The target is shikimate kinase from Enterococcus.

Target sequence: MQIVLVGFMGSGKTTIGSLLSKELNQLFIDTDETITNRINMSVNEYFTLYGEPKFRQLETTVLAELTENKGVLSTGGGIVTNEANRSILKQLPHVVYLKTAPDEFIRRLEADKTNVRPLFLSRKTDEMIALFQERESFYHEVASHIVETTNKTPEAIVLEIMKEVGVE

Starting minibinder: SLYDFNPGMTSYELEQQFMALLDYYESLRDELKEMEASGEASEEEIEAVEEEMLEVLNVMERMLRIYF

Every structure and outcome here is a computer prediction of the interface, and none is a laboratory measurement.

## Mutant 1: Y67A

Binder Y67, at the end of helix 2, rests against target M9 and V43 and forms a backbone hydrogen bond with G77. Replacing it with alanine is predicted to be harmless. A67 only grazes target D32, which suggests that the ring's contacts are dispensable in this design. The starting sequence remains the baseline.

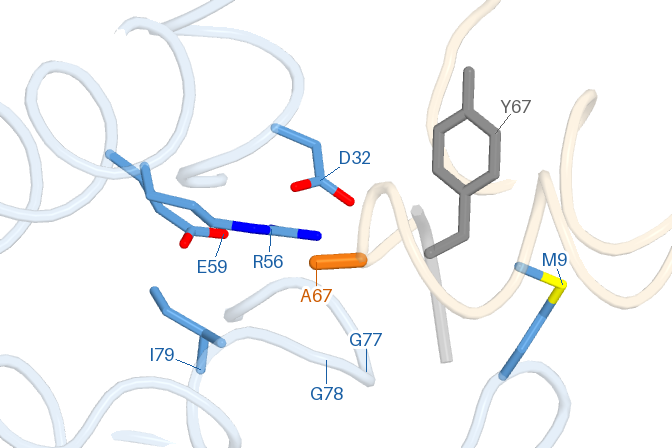
Y67A near target M9, D32 and G77, with the old side chain in gray, the new one in orange and target residues in blue. Dashes in these pictures mark polar contacts in a single prediction; a bond that most other predictions lack is treated as absent in the text.

## Mutant 2: F68L

The binder's C-terminal F68 lies against target loop residues F8 and M9, while its backbone hydrogen-bonds to G78 and R135. With leucine here, the mutant ranks better and becomes the baseline. L68 keeps M9 and R135, gives up F8, and bonds to the backbone of G77 instead of G78. A smaller hydrophobic group may settle more easily between these loops, though the contacts show no obvious gain.

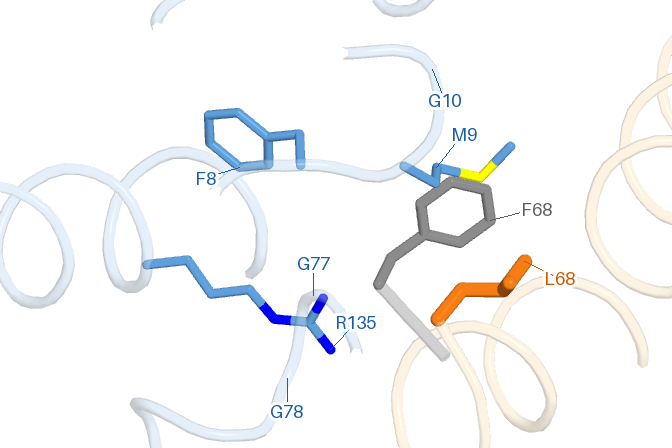
F68L beside target F8, M9, G77, G78 and R135.

## Mutant 3: F18N, E26P, R65K, I66Y

On binder helix 1, F18 touches target M9 and F105, and E26 forms a salt bridge with R108. On helix 2, R65 contacts target L131 and makes a backbone hydrogen bond with R56, while I66 meets V43 and F47.

The combination comes out behind in the prediction and is dropped. The binder shifts position: N18 retains only M9, Y66 retains only F47, and P26 and K65 hardly reach the target. Binder L22, D23 and R29 also lose their contacts with target R108. A proline within a helix and a polar residue at a hydrophobic contact are both plausible causes, but their effects cannot be separated.

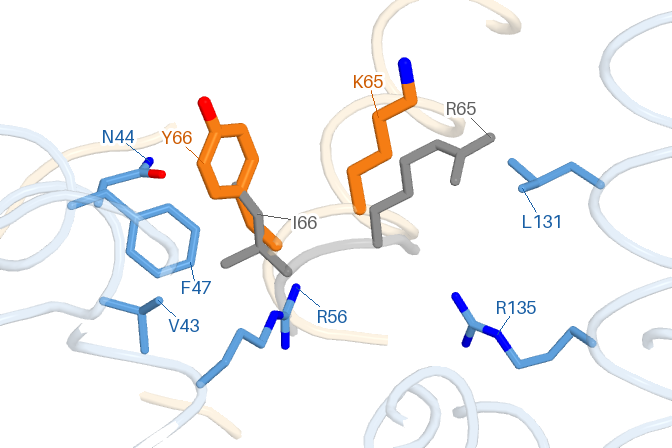
I66Y and R65K with target V43, N44, F47, R56 and L131.

## Mutant 4: F18I, L54I, M60W, R65L

Binder F18 contacts target M9 and F105. Along helix 2, L54 sits against target F120, L121 and K124, M60 against M128, and R65 against L131 and R56.

This mutant ranks far worse, so the baseline stands. The prediction finds no reliable placement for the binder, leaving no new contacts to interpret. Isoleucine favors helices less than leucine does, and tryptophan needs much more room than methionine, but no single mutation can be blamed.

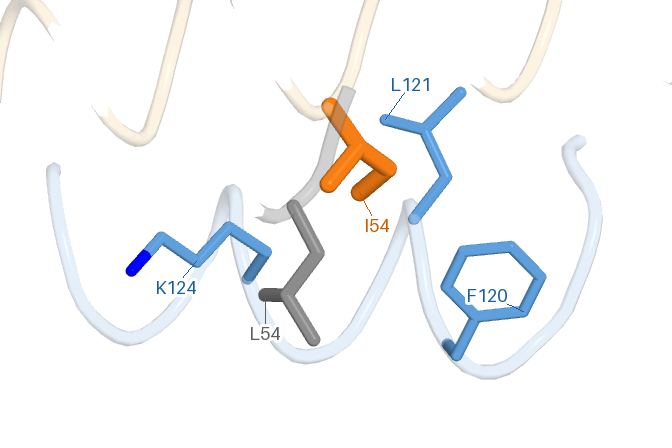
L54I alongside target F120, L121 and K124.

## Mutant 5: L64F

Late in binder helix 2, L64 touches target F132 and makes a backbone hydrogen bond with R135. Phenylalanine comes out ahead in the prediction, and L64F joins F68L in the baseline. F64 keeps the hydrogen bond and nestles among target F8, M9, L131, F132 and R135, while binder F18 now reaches F132 too. The ring probably fills a largely hydrophobic pocket that leucine only partly occupies.

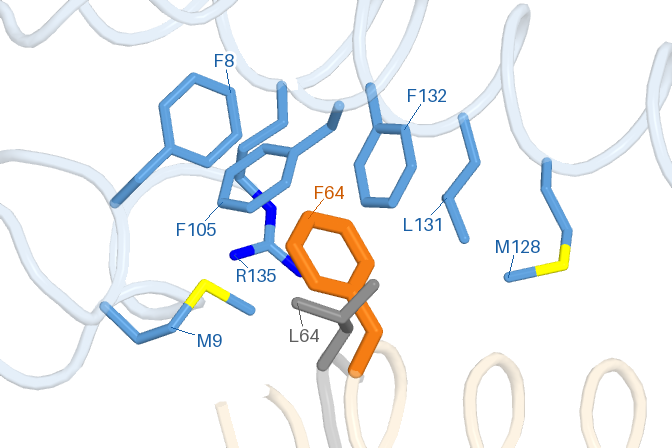
L64F among target F8, M9, L131, F132 and R135.

## Mutant 6: M60F

Binder M60, on helix 2, leans on M128 in a target helix. Phenylalanine is predicted to be harmful here and is not kept. F60 makes little contact with M128, and binder L57 loses that partner as well. A flexible methionine may fit this space in a way that a rigid ring cannot.

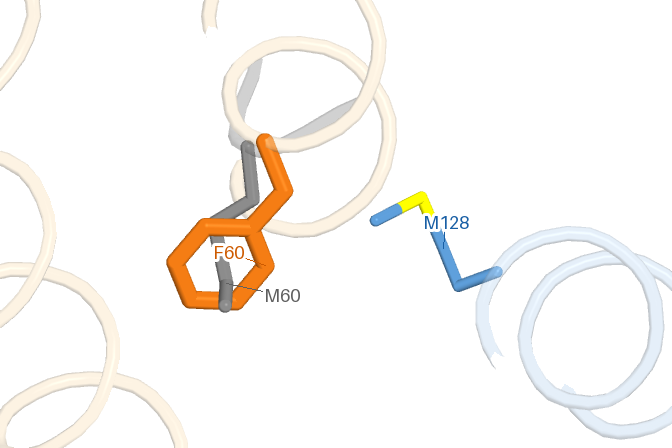
M60F next to target M128.

## Mutant 7: I66F

Near the end of binder helix 2, I66 touches target F47 and has a backbone hydrogen bond with R56. The ranking hardly moves with phenylalanine, so isoleucine stays. F66 keeps F47 and adds E52 but loses the hydrogen bond, apparently an even trade.

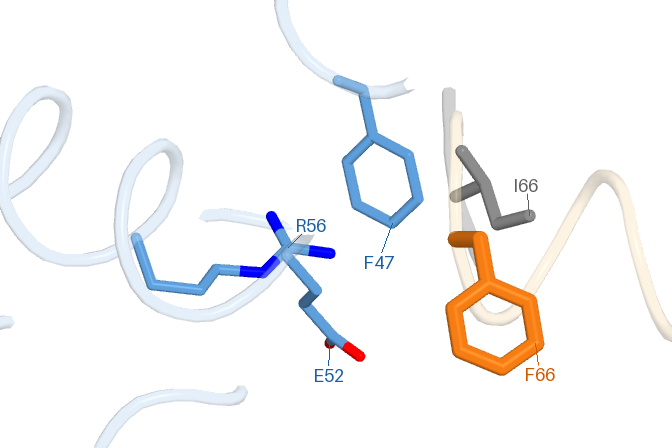
I66F with target F47, E52 and R56.

## Mutant 8: K33R

K33, on binder helix 1, lies against target loop residue D112. Arginine comes out about level, and the baseline is unchanged. R33 hydrogen-bonds to the backbone of target A111 instead. Either long, positive side chain seems able to find a partner at this edge of the site.

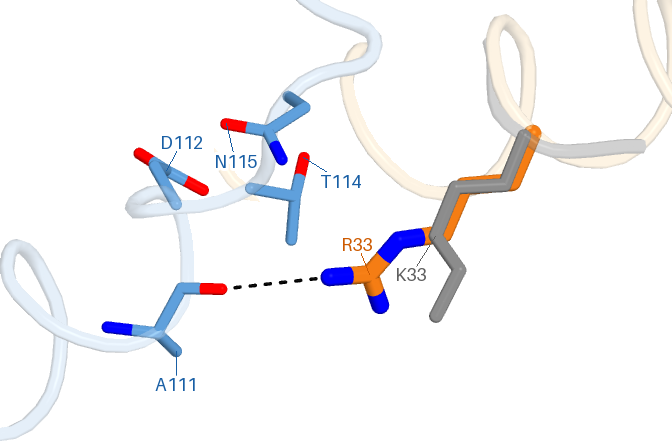
K33R near target A111, D112, T114 and N115.

## Mutant 9: F18Y

Binder F18 now reaches from helix 1 to target M9, F105 and F132. Adding a hydroxyl is predicted to be harmless, though it brings no gain and is not adopted. Y18 loses F132 but still spans M9 and F105, so the ring likely goes on doing its main job.

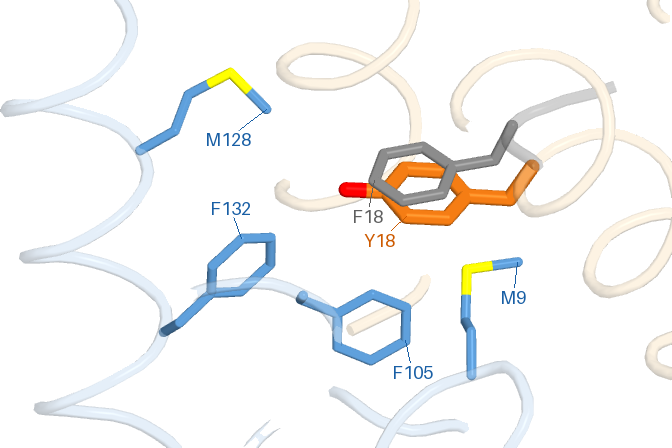
F18Y among target M9, F105, M128 and F132.

## Mutant 10: D4E, F5I, Y24R, M53E

Binder D4 and F5, in the N-terminal loop, and Y24, on helix 1, have no consistent target contact in the baseline. M53, on helix 2, touches target L121.

Together the mutations are predicted to be helpful, and all four enter the baseline. E53 keeps L121 and adds a salt bridge with target loop residue R117, while E4, I5 and R24 still have no lasting partners. Binder Y25 gains a hydrogen bond to the backbone of target L109 and a contact with T125. The new charge pair is a tempting explanation, but M53E is not tested alone, and the others could act indirectly.

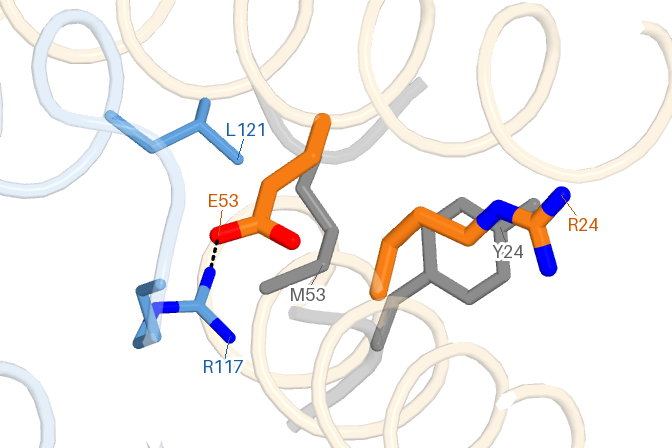
M53E and Y24R, shown with target R117 and L121.

## Mutant 11: F18L

The ring of binder F18 bridges target M9, F105 and F132. Leucine in its place ranks far worse and is discarded. L18 touches only F105, and binder F64 also loses target M9. Since tyrosine is tolerated, the likely requirement is an aromatic ring's reach and flat surface, which leucine lacks despite being hydrophobic.

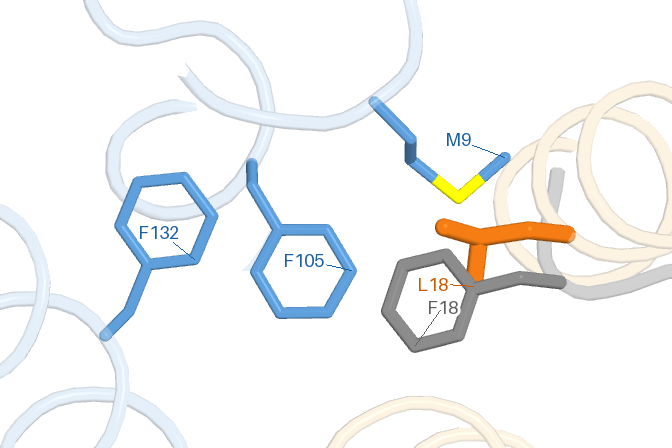
F18L with target M9, F105 and F132.

## Mutant 12: D23Q

D23, on binder helix 1, forms a salt bridge with target R108. Swapping it for neutral glutamine makes little difference to the ranking, and D23 is retained. Q23 scarcely touches R108. The bridge may be expendable because binder E26 also pairs with that arginine.

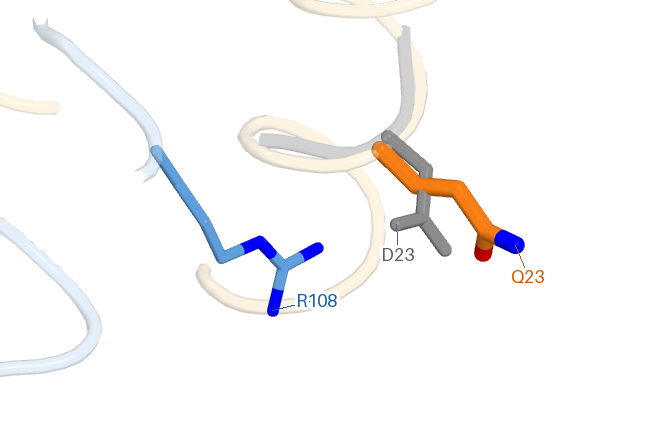
D23Q beside target R108.

## Mutant 13: L22F

Binder L22, on helix 1, rests on target F105 and R108. The phenylalanine mutant ranks about the same, so the baseline keeps leucine. F22 extends to target L109, and binder R29 gains a salt bridge with D112, but binder Y25 and R29 lose their hydrogen bonds to the target backbone. The gains and losses may simply cancel.

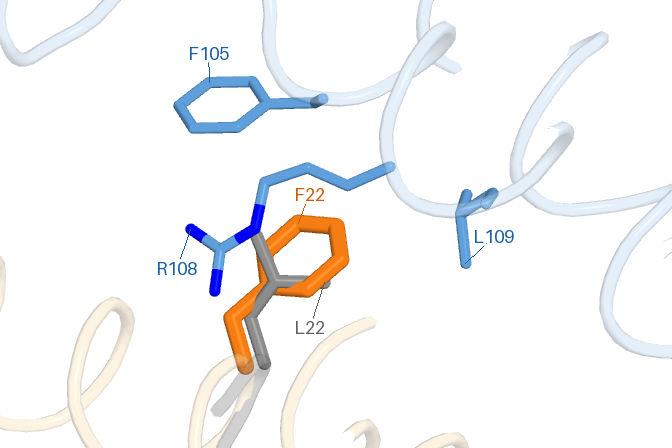
L22F against target F105, R108 and L109.

## Mutant 14: I66L

Binder I66 contacts target F47 and, through a backbone hydrogen bond, R56. The prediction is essentially unchanged with leucine, which is not carried forward. L66 preserves both interactions. Along with I66F, this suggests that the position accepts various hydrophobic shapes.

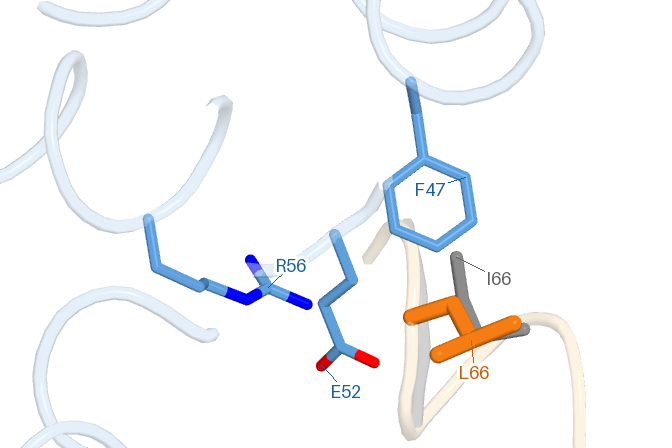
I66L near target F47, E52 and R56.

## Mutant 15: N58W

N58, midway along binder helix 2, hydrogen-bonds to target K124. Tryptophan is predicted to be neither helpful nor harmful, and asparagine stays. W58 lies against K124 instead. Lysine offers both a charged tip and a nonpolar stem, which may be why either partner serves.

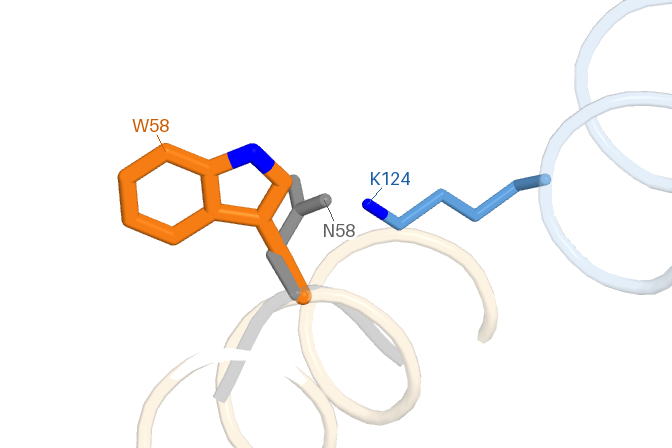
N58W beside target K124.

## Mutant 16: F64M

Binder F64 occupies the pocket formed by target F8, M9, L131, F132 and R135. Methionine comes out behind, and F64 is kept. M64 retains L131, F132 and the R135 hydrogen bond, but trades F8 and M9 for F105 and M128. Leucine also misses F8 and M9, so the ring's advantage probably lies in linking that loop to the target helix opposite.

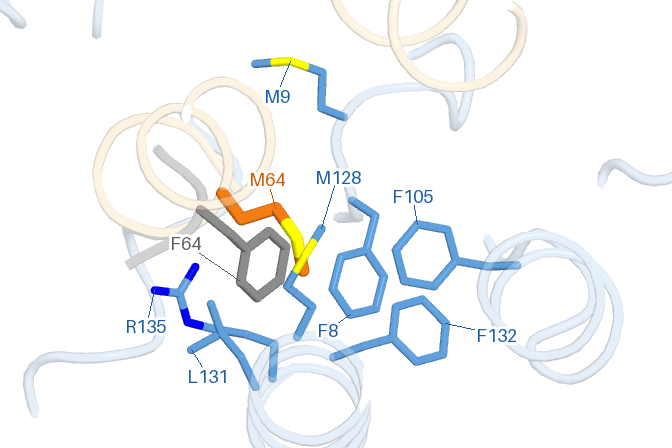
F64M among target F8, M9, F105, M128, L131, F132 and R135.

## The resulting design

Mutant 10 is the best overall, carrying D4E, F5I, Y24R, M53E, L64F and F68L. It ranks far better than the starting design, and its interface is predicted with confidence.

Final sequence: SLYEINPGMTSYELEQQFMALLDRYESLRDELKEMEASGEASEEEIEAVEEEELEVLNVMERMFRIYL

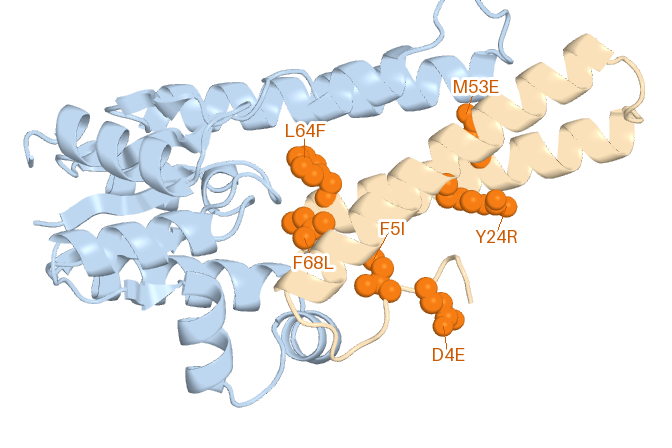
The final complex, with the target in pale blue, the binder in pale orange and side chains that differ from the start as orange spheres.

## What this target wants from a binder

Above all, the predictions favor aromatic rings at binder positions 18 and 64, covering the hydrophobic patch around target F8, M9, F105 and F132. Position 18 takes phenylalanine or tyrosine, and position 64 prefers phenylalanine. Nearby, leucine at 68 and methionine at 60 are each favored over phenylalanine.

Around this core, binder L54 and L57 lie along the target stretch from F120 to M128. Acidic E26, E53 and E61 pair with target R108, R117 and K124, although none is tested alone. Binder positions 22, 23, 33, 58, 66 and 67 tolerate the single mutations tried.

The predictions argue against leucine at 18, leucine or methionine at 64, and phenylalanine at 60 or 68. Proline within helix 1 is also worth avoiding on general chemical grounds, though it appears here only in combination with other mutations.